Side-chain replacements in a minibinder against a DUF1798 family protein

Target, a DUF1798 family protein from Bacillales: MTLYQQTTALLEVCEGCLTRFFTMREQAAVPDFFTDVKPFADEWQPQVNDWAQAATAWLADHPQKYMHAVQIESAKEGLNQVIVQSFYKETSKKRFTDTVFAARYTLNSLQKLLEVQ

Starting binder, 92 residues: QKYADGFNGKYYVSAYADDDEDEDVIGDLLVIAFRLLERREKPDPKLVKRAAELAGIEESDVVAAIEEEHEGKRYLLALTKDGKLRIFRLNQ

Structure prediction before any mutation:
């Protein structure tokens, strides 16, 4: 996958995590660790880590005024947290949504930098 | 209270966790509990017994258990065979 494709896939993951979090709260649902949480995290956390590595390398080759490796690392950490937390209605709504929005902002910003006119 | 009912396999008692800080702690503990389960180490027999007692289940149904201190409070984090992550607050 290209970095653009990886970034786009993670934007979709952000939207999915938001939907799941509010669905779990609305339904007072309880996830199954073995069939729901672990399979999803095993699918996406490696892809988050791969994205962060590729994005950091790209920024090293393409210096930007307003985006740096520290923002990529923060988005990586936030994404890895919300992938798990999105299943659990007991997670703080404010902290969860703020974390998703911060990661989404970084992903959108990188996506725009990667787009060709 | 010595413990809260777990969540993910029960629920966190919101009556004493209606503070945003408590919900933030729960979010942190969930991530910690998830990471522990990747290791699949044989759990401490004392913690398994404690988790089974708190959850009202057999010791053989406890897959993993660990004690974690967070912000001056002690928690027992457990995964049980029914797929539930359980968090119990402990007294010192």
């Amino acid at each position: 996958m290209t970095l653009y494709q990886q970034t786009t896939a993670l934007l979709e993951v952000c939207e999915g995590c938001l939907t799941r979090f509010f669905t779990m709260r609305e339904q007072a649902a309880v996830p199954d660790f073995f069939t729901d949480v672990k399979p999803f995290a095993d699918e996406w956390q490696p892809q988050v880590n791969d994205w962060a590595q590729a994005a950091t390398a790209w920024l090293a080759d393409h210096p930007q005024k307003y985006m740096h490796a520290v923002q990529i690392e923060s988005a990586k950490e936030g994404l890895n947290q919300v992938i798990v937390q999105s299943f659990y209605k007991e997670t703080s709504k404010k902290r969860f949504t703020d974390t998703v929005f911060a990661a989404r902002y970084t992903l959108n910003s990188l996506q725009k930098l990667l787009e060709v006119q | 209270q010595k413990y809260a009912d777990g969540f993910n396999g029960k629920y966190y008692v919101s009556a004493y966790a209606d503070d945003d800080e408590d919900e933030d702690v729960i979010g942190d503990l969930l991530v910690i509990a998830f990471r522990l389960l990747e290791r699949r180490e044989k759990p401490d027999p004392k913690l398994v017994k404690r988790a089974a007692e708190l959850a009202g289940i057999e010791e053989s149904d406890v897959v993993a258990a660990i004690e974690e201190e967070h912000e001056g409070k002690r928690y027992l984090l457990a995964l049980t065979k029914d797929g539930k992550l359980r968090i119990f607050r402990l007294n010192q």

The target site comprised a largely hydrophobic helical patch (Phe33, Phe34, Val37, Ala41, Val84), polar helical residues including Gln81, Gln85 and Arg95, and a loop spanning Tyr88 to Ser92. The binder met it mainly with its first helix and three strands. All structures were computed, and the binding outcomes are predictions from them, not measurements. Each design was compared with the parent sequence, the best one up to that point.

Design 1. The variant with valine in place of binder Ile26 was predicted to bind about as strongly as the parent sequence. Both side chains lay against target Glu90 from the first helix, suggesting that one methylene group was dispensable. Ile26 was retained.

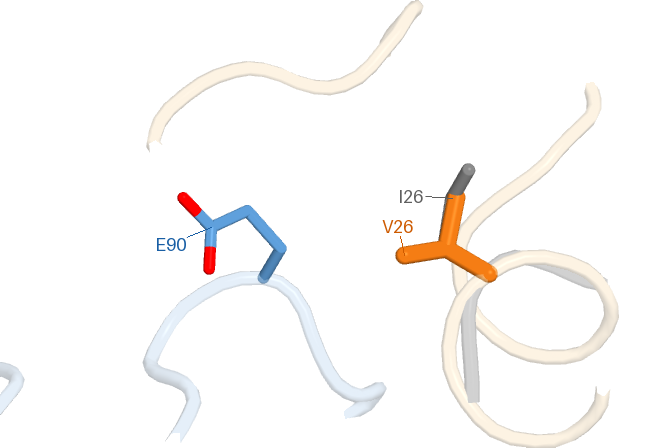
Valine in place of Ile26 beside target Glu90, with the old side chain gray, the new one orange and target residues blue. Dashes in these pictures mark polar contacts in a single prediction; the text goes by what most predictions agree on, which may be fewer bonds.

Design 2. With alanine in place of binder Glu23, the interface was predicted to bind far worse. This helix glutamate had rested on target Ser92, whereas the variant could not be placed reliably on the target. That single contact did not readily explain so large a loss. Glu23 stayed.

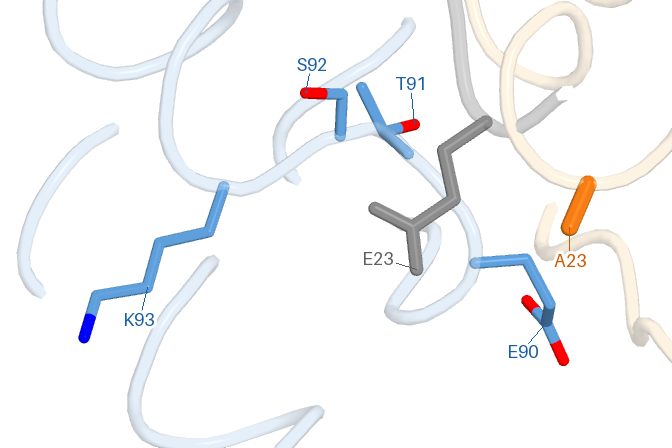
Alanine in place of Glu23, overlaid on the earlier pose near target Glu90, Thr91, Ser92 and Lys93.

Design 3. With asparagine in place of binder Phe7 and isoleucine in place of Lys10, predicted engagement of the target was essentially unchanged. Loop residue 7 lost its packing against target Tyr88 and Glu90, which therefore appeared nonessential. Neither residue at loop position 10 made a stable contact. The pair was not adopted.

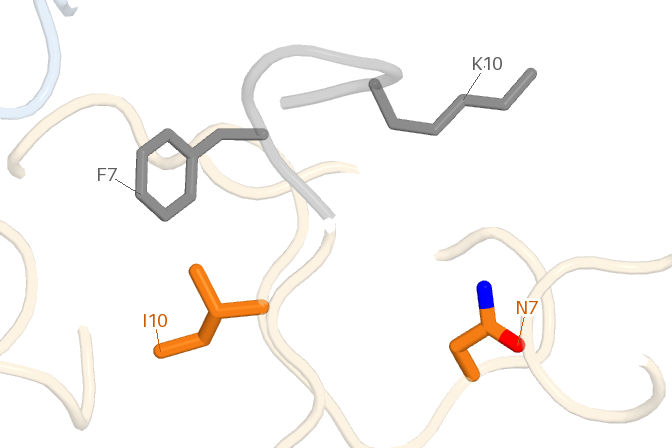
Asparagine in place of Phe7 and isoleucine in place of Lys10, with the old binder overlaid on the new pose and no target residue close enough to draw.

Design 4. Following the introduction of histidine in place of binder Val31 and glutamine in place of Glu38, the complex showed impaired predicted binding. Val31 had packed against target Gln81 and Gln85, while histidine met Asn80 and Gln81. Gln38 removed a negative charge near target Asp42 and touched target Phe33. The bulkier histidine may have fitted poorly, but the two helix replacements were not tested separately. Both were discarded.

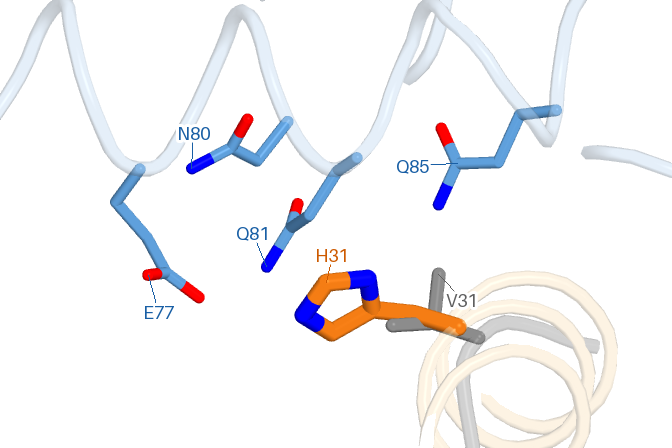
Histidine in place of Val31, with target Glu77, Asn80, Gln81 and Gln85.

Design 5. With asparagine in place of binder Ile26, the binder likely ranked far below the parent sequence. The model gave no dependable arrangement of the complex. Since valine was tolerated, this position probably needed a branched, nonpolar side chain, whether to pack against target Glu90 or to support the binder's fold. Ile26 remained.

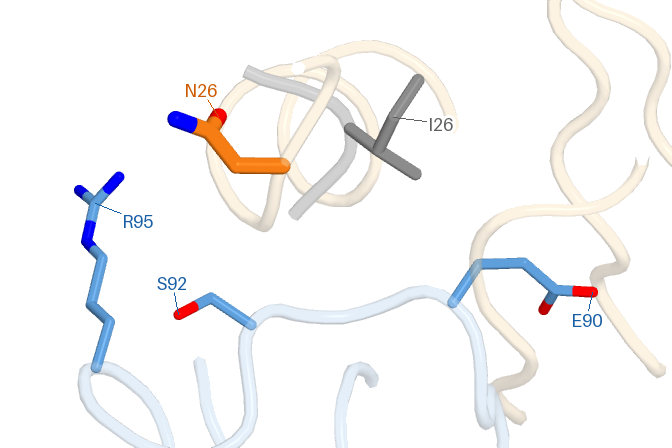
Asparagine in place of Ile26, overlaid on the earlier pose near target Glu90, Ser92 and Arg95.

Design 6. The variant with serine in place of binder Glu38 was predicted to bind more strongly. Glutamate had sat near the like charge of target Asp42, while serine only grazed target Phe33 and Lys38. Relief of repulsion was the likely cause, a benefit that His31 may have masked in design 4. This variant became the parent sequence.

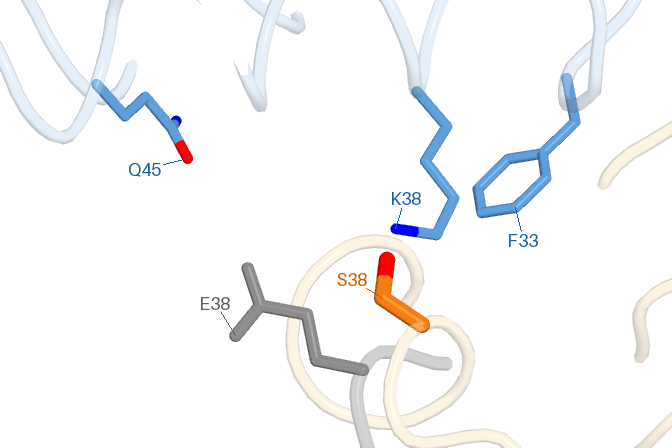
Serine in place of Glu38, with target Phe33, Lys38 and Gln45.

Design 7. With tryptophan in place of binder Phe34, the modeled interface bound worse. Phenylalanine had reached from the helix to target Phe33, Val37, Lys38, Ala41 and Val84. Tryptophan gained a hydrogen bond to target Gln45 but lost Val37, and binder Lys84 lost contact with target Val30. The larger ring apparently fitted the patch less well and was not kept.

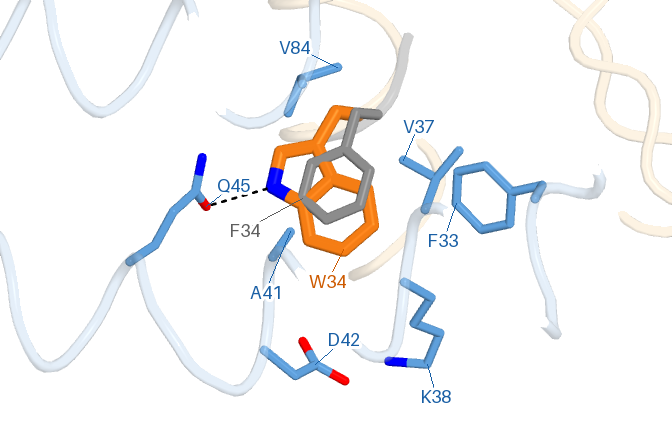
Tryptophan in place of binder Phe34, with target residues including Phe33, Val37, Gln45 and Val84.

Design 8. With aspartate in place of binder Glu23 and glycine in place of Phe34, predicted engagement waned sharply. The shorter acid scarcely reached target Ser92, and glycine left the hydrophobic patch uncovered, only brushing target Phe33. Either replacement could have contributed, and neither was carried forward.

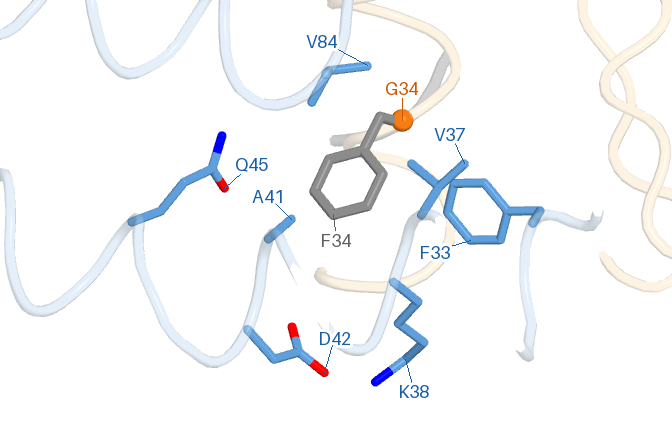
Glycine in place of binder Phe34, with target residues including Phe33, Val37, Ala41 and Val84.

Design 9. With leucine in place of binder Phe34, the complex showed weaker predicted binding. Leucine still met target Phe33, Ala41 and Val84 but missed Val37 and Lys38. Binder Ser38 picked up target Lys38, while binder Val13 lost target Glu90. Hydrophobicity without the ring's reach seemed insufficient, and Phe34 stayed.

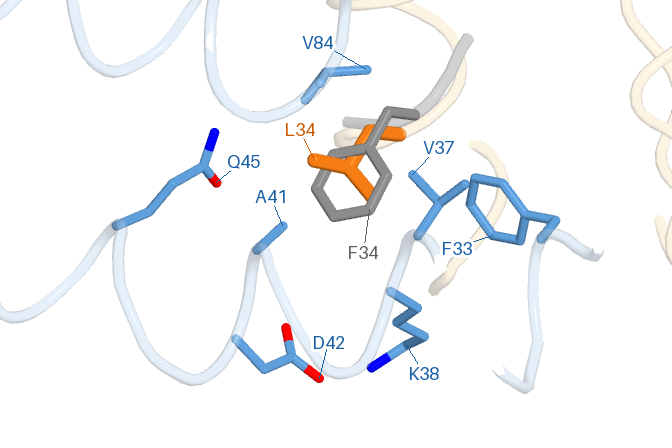
Leucine in place of binder Phe34, with target residues including Phe33, Val37, Lys38 and Val84.

Design 10. With leucine in place of binder Tyr12, the binder likely ranked alongside the parent sequence. Neither residue contacted the target consistently from this loop, which probably explained the tolerance. Tyr12 was retained.

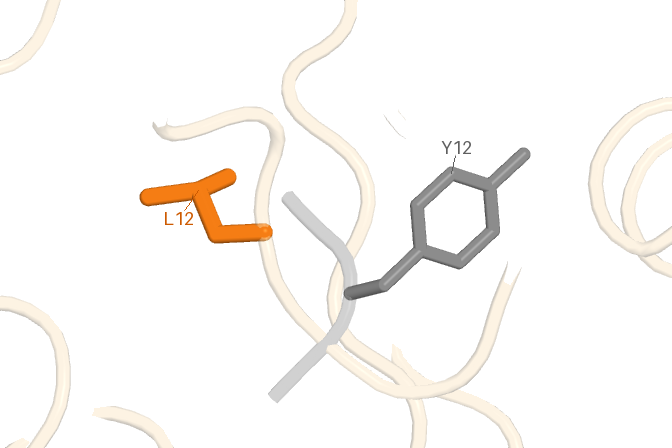
Leucine in place of Tyr12, with no target residue close enough to draw.

Design 11. The variant with serine in place of binder Gly27 and histidine in place of Phe34 was expected to bind about as strongly as the parent sequence. Ser27, in the helix, kept the backbone hydrogen bond to target Gln85 and added a bond to the backbone of target Ser92. Histidine packed only against target Phe33 and Val84. Binder Asp24 lost its hydrogen bond to target Ser92, and binder Val13 and Leu85 lost target Glu90 and Phe33, respectively. Gains and losses may have canceled, and the pair was not adopted.

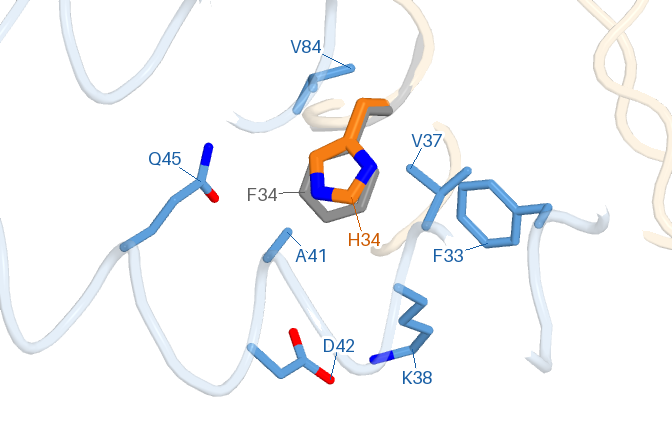
Histidine in place of binder Phe34, with target residues including Phe33, Val37 and Val84.

Design 12. With glutamate in place of binder Asp24 and isoleucine in place of Leu85, the modeled interface bound about the same. Helix residue 24 kept its backbone hydrogen bond to target Arg95 but lost its packing there and its bond to target Ser92. Strand residue 85 kept target Phe33 but lost Tyr88. Binder Val13 and Glu23 also lost their loop contacts. The contacts did not explain this tolerance. The parent sequence stood.

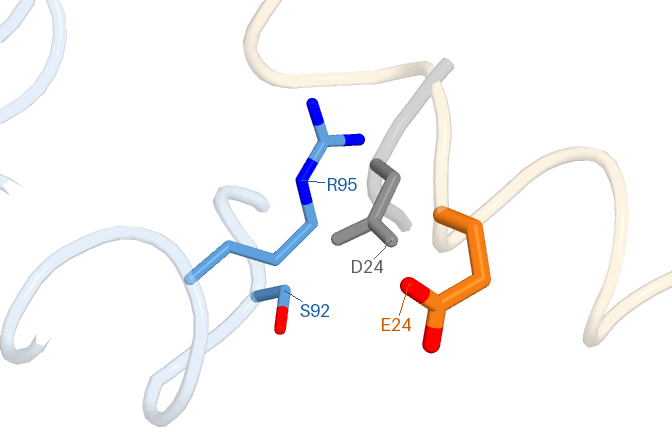
Glutamate in place of Asp24, with target Ser92 and Arg95.

Design 13. With phenylalanine in place of binder Leu79, predicted engagement fell steeply. Leucine, on the second strand, had packed against target Phe33 and Phe34, whereas the ring met only Phe33. Binder Val13, Phe34 and Leu85 lost target Glu90, Val37 and Phe33, respectively. The added bulk probably disturbed the hydrophobic packing, outweighing a new salt bridge from binder Arg35 to target Glu77. Leu79 was kept.

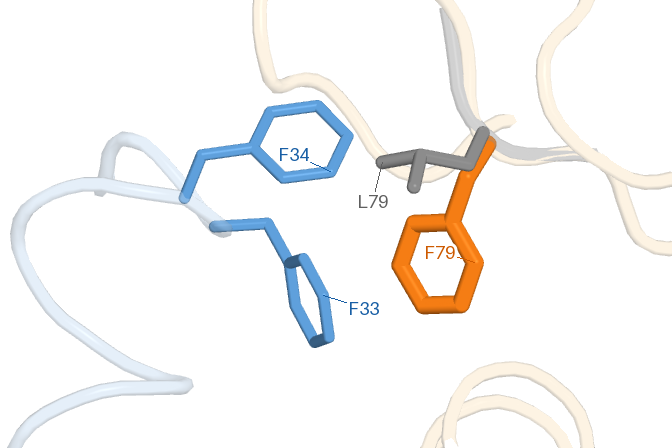
Phenylalanine in place of Leu79, with target Phe33 and Phe34.

Design 14. With valine in place of binder Ile26, now alongside Ser38, the complex showed essentially unchanged predicted binding. Valine rested on target Glu90, which isoleucine only grazed in this parent sequence, while binder Val13 lost that contact. The two branched residues again seemed interchangeable, and Ile26 stayed.

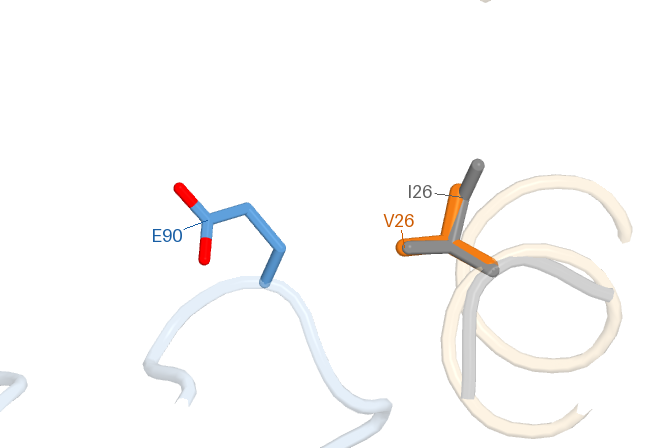
Valine in place of Ile26, with target Glu90.

Design 15. With arginine in place of binder Lys2 and serine in place of Gly27, the binder likely ranked above the parent sequence. Loop residue 2 had no lasting target contact before or after. Ser27 preserved the backbone bond to target Gln85, packed against target Thr91 and hydrogen-bonded to the backbone of target Ser92. These contacts made serine the more plausible contributor, although it was never tested alone. Both replacements entered the parent sequence.

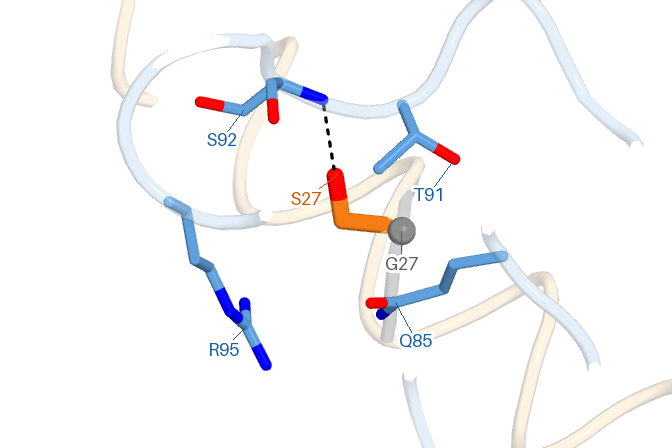
Serine in place of Gly27, with target Gln85, Thr91, Ser92 and Arg95.

Design 16. The variant with methionine in place of binder Leu30 and glutamate in place of Asp82 was predicted to bind far less strongly. Helix residue 30 kept its contact with target Tyr88 and added Glu90, while either acid at loop position 82 only skimmed target Asp32. The contacts did not account for the decline or assign it to one replacement. Both were discarded.

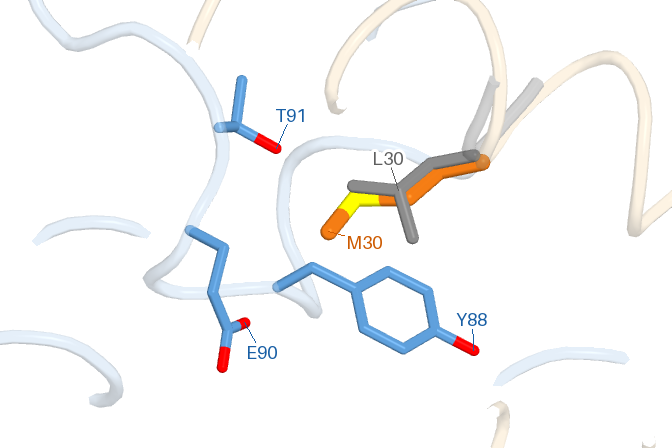
Methionine in place of Leu30, with target Tyr88, Glu90 and Thr91.

Design 15, carrying Arg2, Ser27 and Ser38, was the best overall. Its interface was modeled with confidence, and it was predicted to bind far better than the starting binder.

Final binder: QRYADGFNGKYYVSAYADDDEDEDVISDLLVIAFRLLSRREKPDPKLVKRAAELAGIEESDVVAAIEEEHEGKRYLLALTKDGKLRIFRLNQ

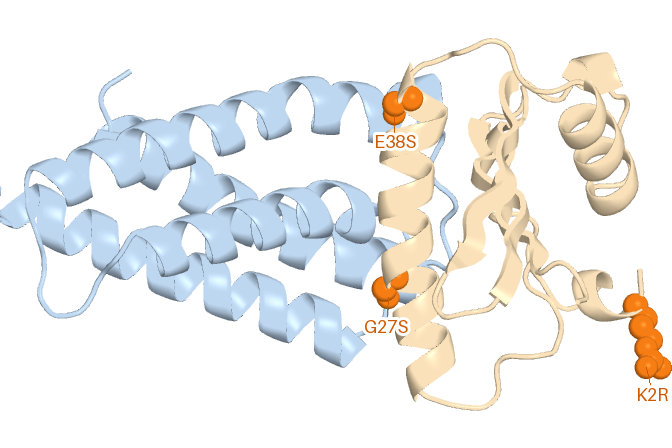
The final complex, with the target pale blue, the binder pale orange and side chains that differ from the start as orange spheres.

The predictions favored binder Phe34 across the target's hydrophobic patch and Leu79 against target Phe33 and Phe34. Along the target loop, they favored binder Glu23, isoleucine or valine at 26 and, tentatively, a small hydrogen-bonding serine at 27. Near target Asp42, they favored small, uncharged Ser38. The best model also retained binder Leu30 on target Tyr88, Val31 on target Gln81 and Gln85, a salt bridge from Asp28 to target Arg95, and a backbone bond from Gly83 to target Phe33, though none was tested alone. They disfavored alanine at binder position 23, asparagine at 26, tryptophan or leucine at 34, glutamate at 38 and phenylalanine at 79.